# Mutating a nanobody against a MarR family regulator

The target was a MarR family transcriptional regulator from Bacteroidota, possibly a single domain of it. The site spanned an N-terminal strand, a neighboring loop and two helices.

Target sequence: MTPDLLILDYEPAHQPAFRALNHEWIAQYFAIEPIDNKMLDDPEGYILGPGGHIFMASYGGELVGTCALIKEHDGMYELAKMAVSPRAQGLGIGWALGQAILGKARQLGARQVELLSNSRLTPALKLYEKLGFRHVPVPPTPYQRTDVKMVLDL

Starting nanobody: QVQLQESGGGLVQAGGSLRLSCAASGNIFGFNVMGWYRQAPGKEREFVASIIASNYTLYADSVKGRFTISRDNAKNTVYLQMNSLKPEDTAVYYCAVERGDDFTDDDPIEYWGQGTQVTVSS

Co-folded model of the target and the binder:
Amino acid sequence: MTPDLLILDYEPAHQPAFRALNHEWIAQYFAIEPIDNKMLDDPEGYILGPGGHIFMASYGGELVGTCALIKEHDGMYELAKMAVSPRAQGLGIGWALGQAILGKARQLGARQVELLSNSRLTPALKLYEKLGFRHVPVPPTPYQRTDVKMVLDL
Amino acid sequence: QVQLQESGGGLVQAGGSLRLSCAASGNIFGFNVMGWYRQAPGKEREFVASIIASNYTLYADSVKGRFTISRDNAKNTVYLQMNSLKPEDTAVYYCAVERGDDFTDDDPIEYWGQGTQVTVSS
């Protein structure tokens, strides 16, 4: 029997895992920026309250992944804070989270989902391409680490 | 390799119920997106329902509240319980399973069943 993979709606008890999962890849490749601290320390205030959504992935009872949807304005959302624990990679968890967050975006009436990323995050960029995102020119952004922007029309 | 076998289709009167099954053989580890699609004569195949991971379900608006997707990991089987059937639900129903790998260059892998006919008479 394989352990269960579950997609869970975010709850306040998940905040430590949400932060830790994202902090790990940000700190590995970049420096933590002030905007990261705001969202990771208070996702209810910065993500959920404005109309966004957060999924957690549980594998065998352990929180091993997460993905957020941030509302920019009516019909426009941003996929952000996608993370899968290194110990749980290769299990299709990022694919499941990506499909779930896009399904949620459709339910919320999104016409477009965008994301900001960095060319050094090759596995994430491959995942986004497989999900159907296309590359577009990079505008000024709130993150210093951003050099990639992708969009998906729904 | 994964092979999918649908069953449970047939003829039913409007208002009736059917339960479709999709049994998977082979190694389905990592296939975390599974679903049902349907195609009526002269129309394009359309999404009906999907289950992501063990528990996250999505439904087309036309079937929400009437259809329920589920999976039984011990049996490698995905189900579609169809209640309150309408003539508009008449179609060939296809099961599909899908895996995207987080960290490789490989394209998403998907497999489709051959379909099962559902006919709803008035």

Numbering is sequential along each chain, without an antibody scheme. Nanobody CDR2 lay along target strand L5–I7, CDR1 sat near target L91, and CDR3 reached across target G92–W95 to K130. All structures and outcomes were computed, and none was measured.

## 1. S54P/G100R/F103V

In the starting nanobody, the first working design, S54 paired backbones with target L5, G100 grazed target G92 and W95, and F103 contacted target Q89 and P123. Mutating all three was predicted to be strongly deleterious. No reliable pose emerged. Proline lacks a backbone NH and may have broken the strand pairing, though its effect was not isolated.

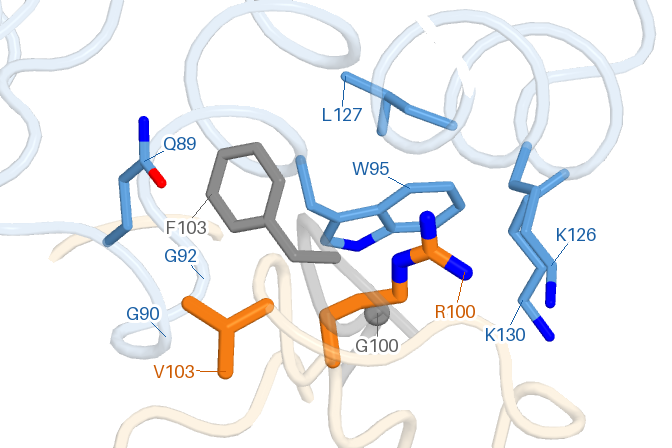
F103V and G100R near target Q89, W95 and K130, with old side chains gray, new ones orange and target residues blue. Throughout, dashed lines are the polar contacts of just the one model drawn; the discussion ignores those that don't recur across predictions.

## 2. N55I/E98L

N55 touched target L6 and hydrogen-bonded to the I7 backbone, while E98 rested against target W95. Predicted affinity decreased sharply. The binding mode became uncertain. Isoleucine cannot form a side-chain hydrogen bond, a plausible cost, although E98L may also have contributed.

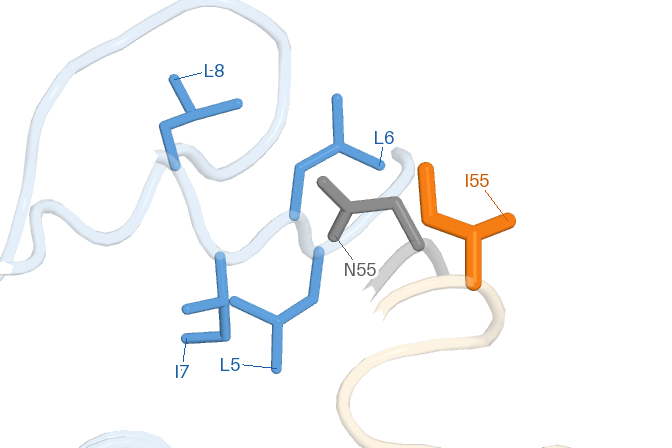
N55I beside target L5–L8.

## 3. V33T/I52S

V33 contacted target Q99, and I52 lay against A96, Q99 and A100 on the same helix. The design came out far behind in the prediction. It could not be placed with confidence, perhaps because the more polar replacements removed hydrophobic cover from the helix.

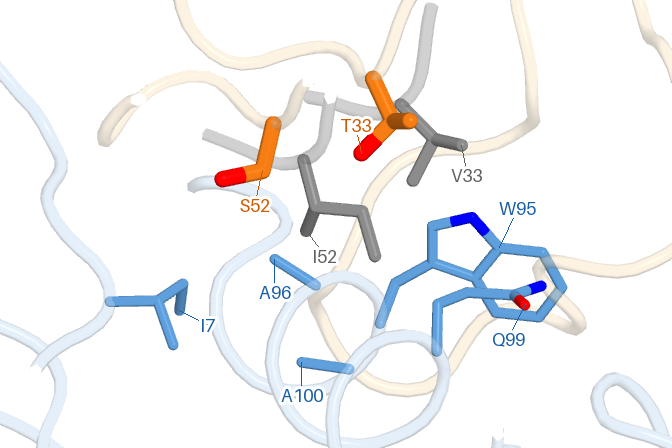
I52S and V33T, laid onto the earlier pose, near target A96, Q99 and A100.

## 4. G100R/F103Y

In CDR3, G100 skimmed target G92 and W95, and F103 met target Q89 and P123. This pair underperformed in silico. Y103 kept the same partners and R100 reached target W95 and K130, but nanobody F29 lost target L91. Placing arginine near a lysine may have been electrostatically unfavorable.

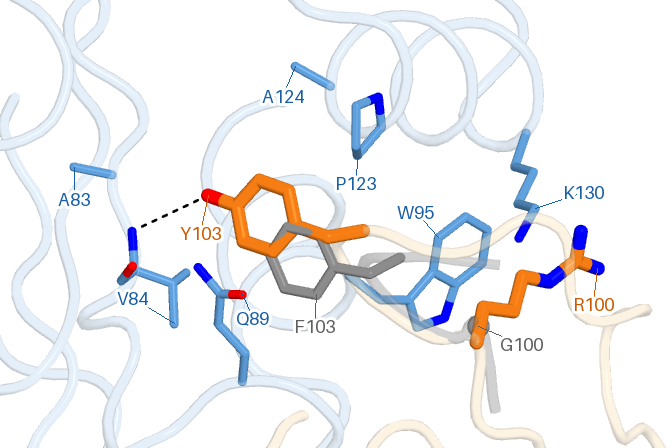
F103Y and G100R with target Q89, W95, P123 and K130.

## 5. S54Y

S54 bonded to the target L5 backbone through both its main chain and its hydroxyl. Tyrosine was predicted to be neutral, and the working design stayed unchanged. Y54 kept only the main-chain bond, suggesting that the serine hydroxyl was dispensable.

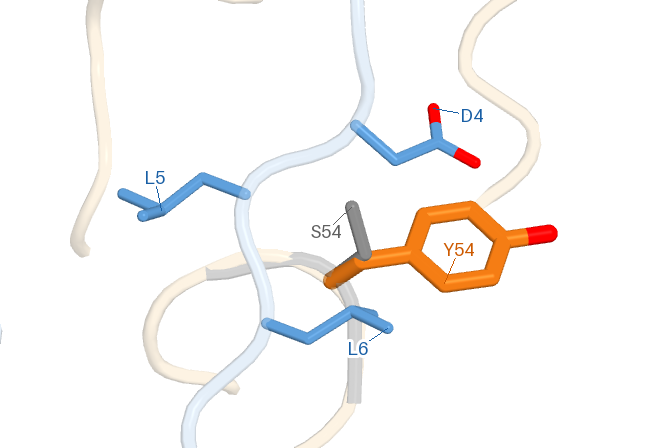
S54Y beside target D4, L5 and L6.

## 6. N32G/A53G/I109T

N32 touched target L5 and hydrogen-bonded to the L91 backbone, A53 contacted target L5–I7, and I109 had no stable partner. Predicted affinity barely changed, so the mutations were not kept. Both glycines made only faint contact, T109 remained unengaged and S54 lost its hydroxyl bond. Nanobody I52 gained target I7, possibly offsetting those losses.

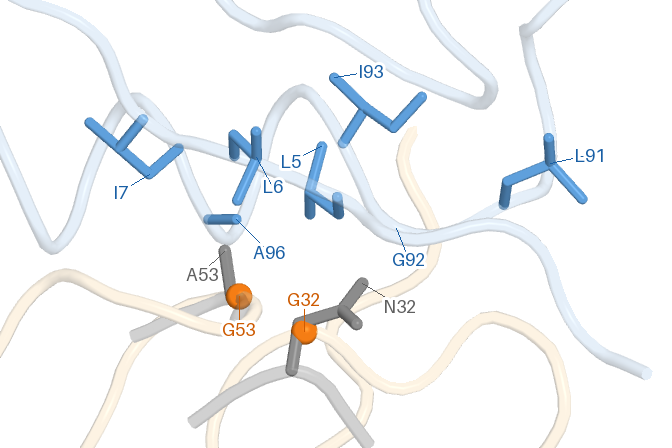
N32G and A53G near target L5–I7 and L91.

## 7. N32G/S54T

N32 bridged target L5 and L91, while S54 bonded to the L5 backbone. The combination was predicted to destabilize the complex. T54 preserved the bonding, but G32 disengaged, and nanobody F29 and A53 lost target L91 and L6, respectively. A loosened CDR1, this time without compensating contacts, was a possible cause.

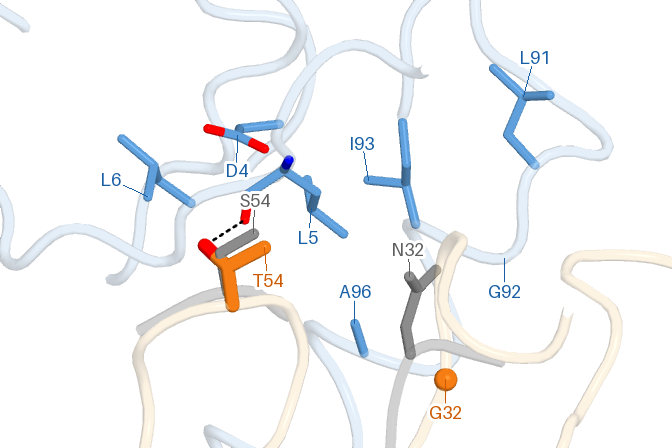
S54T and N32G near target L5, L6 and L91.

## 8. E98F/D102Y/F103Y

E98 contacted target W95, D102 hydrogen-bonded to the target backbone at I93–W95, and F103 touched target Q89 and P123. The aromatic replacements came out behind in the prediction. F98 retained W95, Y102 moved to target M82, V84 and A124, and Y103 met V84 and Q89. Aspartate suits the exposed NH groups at the start of a helix, and the new contacts, including backbone bonds from nanobody G100 and D101, may not have repaid its loss.

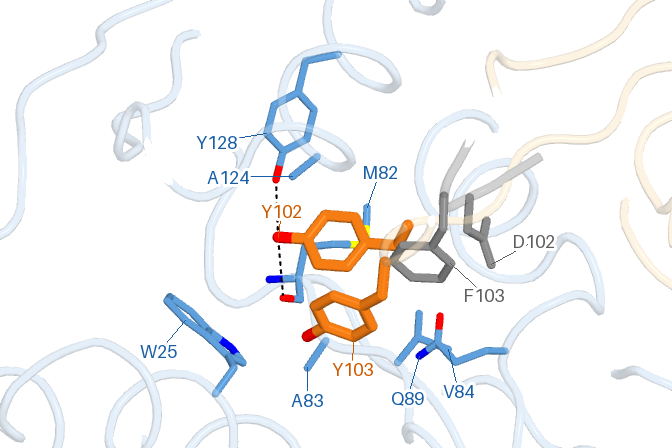
D102Y and F103Y with target M82, V84, Q89 and A124.

## 9. E98Q/D105Y

E98 lay against target W95, and D105 formed a salt bridge with target K126. Removing both charges was predicted to be neutral, and neither mutation was retained. Q98 only brushed target W95 and Q99, as Y105 did T122, K126 and K130. The salt bridge probably contributed little, as is common for exposed ion pairs.

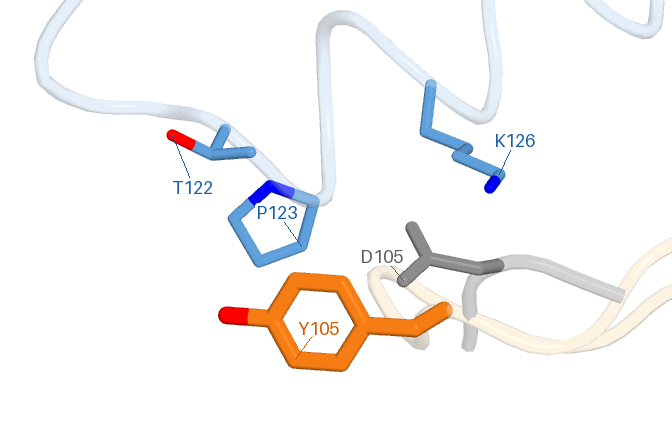
D105Y near target T122, P123 and K126.

## 10. I52L

I52 sat against target A96, Q99 and A100. With leucine, predicted affinity decreased. The pose shifted: L52 met target G92 instead, nanobody F47 reached target W95, and F29 lost target T2 and L91. Because the two side chains are isomers, shape probably mattered as well as hydrophobicity.

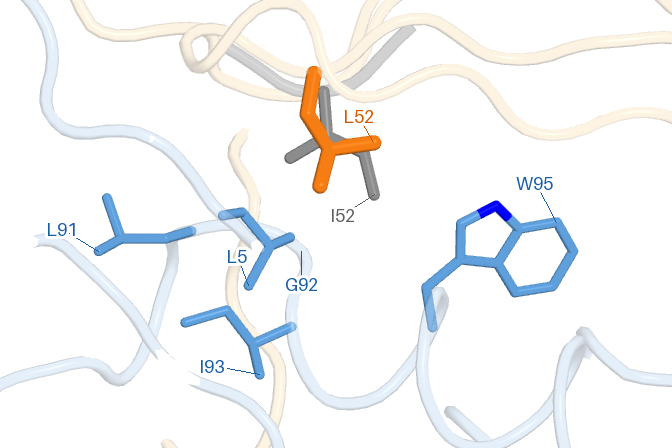
I52L near target L91, G92 and W95, with the old binder laid onto the new pose.

## 11. S54W

S54 tied CDR2 to the backbone of target L5. Tryptophan was predicted to destabilize the complex severely. The nanobody shifted, leaving W54 against target T2 without the strand pairing, and F29 again lost its partners. Since tyrosine had been tolerated, the broader indole ring may have exceeded the available space.

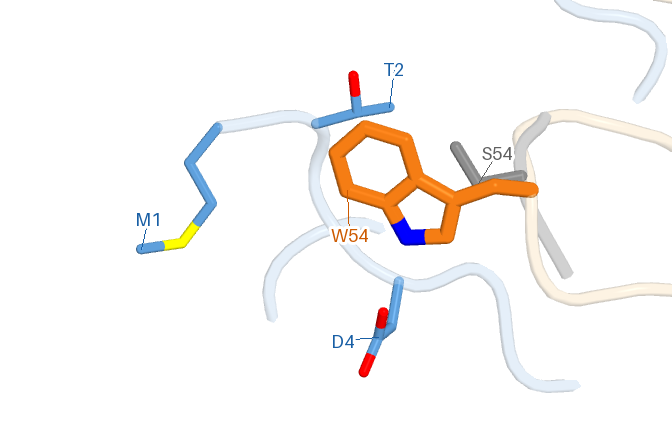
S54W near target M1, T2 and D4, with the old binder laid onto the new pose.

## 12. N32W/S54V

N32 contacted target L5 and the L91 backbone, and S54 bonded to the L5 backbone. The pair outperformed in silico and became the working design. W32 kept a hydrogen bond to L91 while spreading across target L5, Y59, G92 and A96. V54 kept the strand pairing and added target D4 and L6. Greater nonpolar burial with preserved hydrogen bonding was the likely benefit, although neither mutation was tested alone.

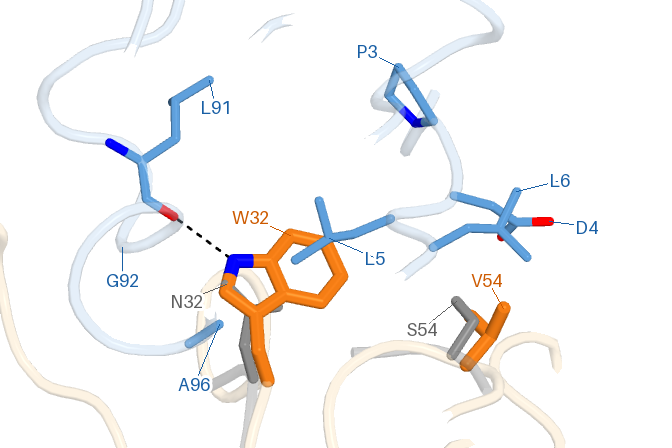
N32W and S54V with target D4–L6, L91, G92 and A96.

## 13. I52Y/E98D/G100I

I52 covered target A96, Q99 and A100, E98 touched target W95, and G100 grazed target G92 and W95. Against the new working design, these mutations were predicted to be highly deleterious. No dependable pose resulted. Tyrosine may have crowded the helix, consistent with a close fit at position 52, but the other mutations could share responsibility.

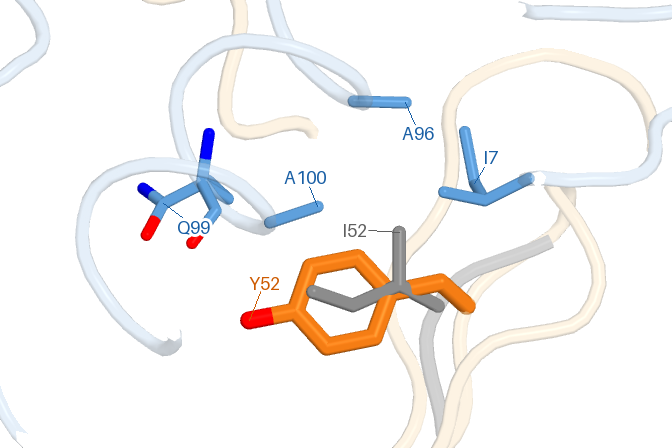
I52Y, laid onto the earlier pose, near target I7, A96, Q99 and A100.

## 14. A53G

A53 rested against target L5, L6 and I7. Glycine was predicted to be beneficial and was carried forward. G53 made only slight contact with L5, but nanobody I52 gained target I7, as in design 6, and D102 gained target G94. Removing the methyl group may have let the neighboring isoleucine settle against the strand.

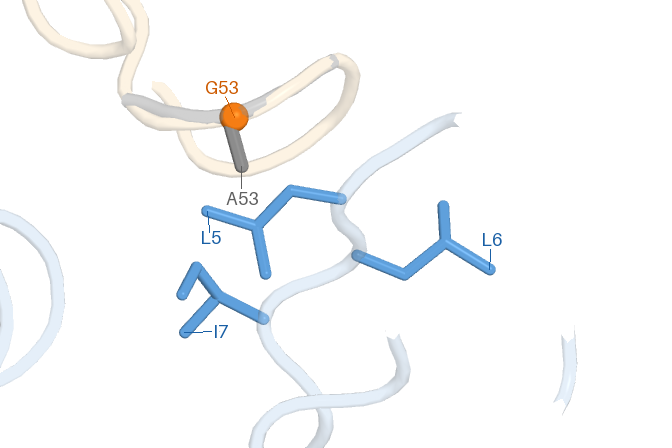
A53G beside target L5, L6 and I7.

## 15. D102N/P108Y/I109Y

D102 contacted target G92 and G94 and hydrogen-bonded to the G92 and I93 backbone. P108 touched target W95 and K130, while I109 had no lasting contact. Predicted affinity increased, and the mutations were kept. N102 moved to target L127, Y108 retained the proline's partners, and Y109 stayed unengaged. Nanobody T104 and D106 lost their bonds to K130, but V33 gained W95, and G100 and D101 bonded to the target backbone at W95 and L91. CDR3 apparently rearranged favorably, though no single mutation could be credited.

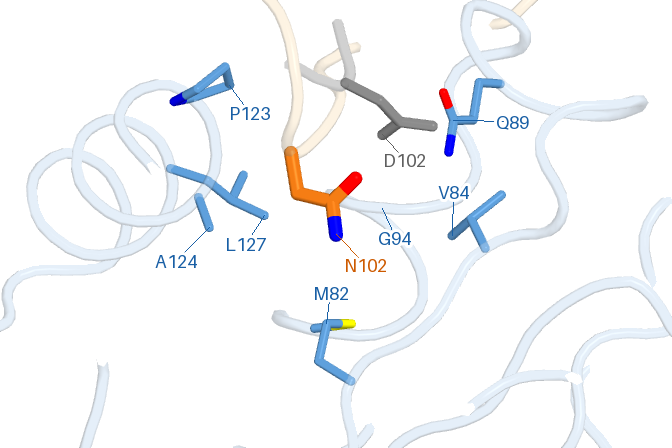
D102N with target M82, G94, A124 and L127.

## What the predictions favor

The best design carried N32W/A53G/S54V/D102N/P108Y/I109Y and came out far ahead of the start in the prediction, with a confidently modelled interface.

Final nanobody: QVQLQESGGGLVQAGGSLRLSCAASGNIFGFWVMGWYRQAPGKEREFVASIIGVNYTLYADSVKGRFTISRDNAKNTVYLQMNSLKPEDTAVYYCAVERGDNFTDDDYYEYWGQGTQVTVSS

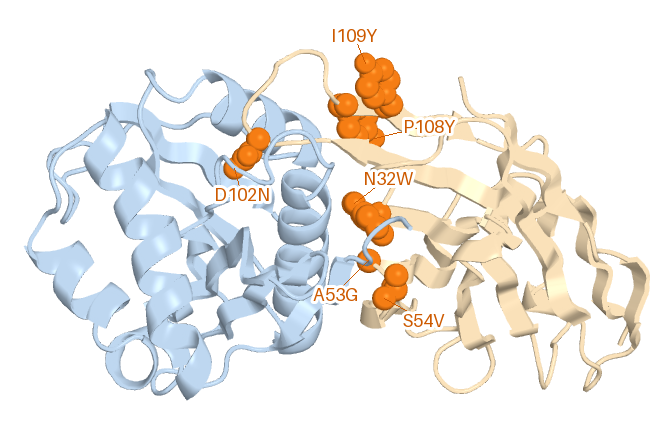
The final complex, with the target pale blue, the nanobody pale orange and mutated side chains as orange spheres.

Along target L5–I7, the predictions favor a close-fitting CDR2: glycine at nanobody position 53, a backbone-paired residue such as valine at 54, and N55 bonding to I7. The target helix at A96–A100 is best matched by isoleucine at 52, flanked by V33 and Y56. Tryptophan at 32, introduced with V54, suits the surface between target L5, Y59 and G92.

In CDR3, the predictions favor hydrogen bonds from R99, G100 and D101 to the target backbone within G90–W95, with E98 and Y108 against W95. The salt bridge to target K126 appears optional, and D102 could be given up in one combination.

The predictions argue against replacing I52 or placing tryptophan at 54. With less certainty, because other mutations accompanied them, they also disfavor proline at 54, isoleucine at 55 and bulky residues at 100.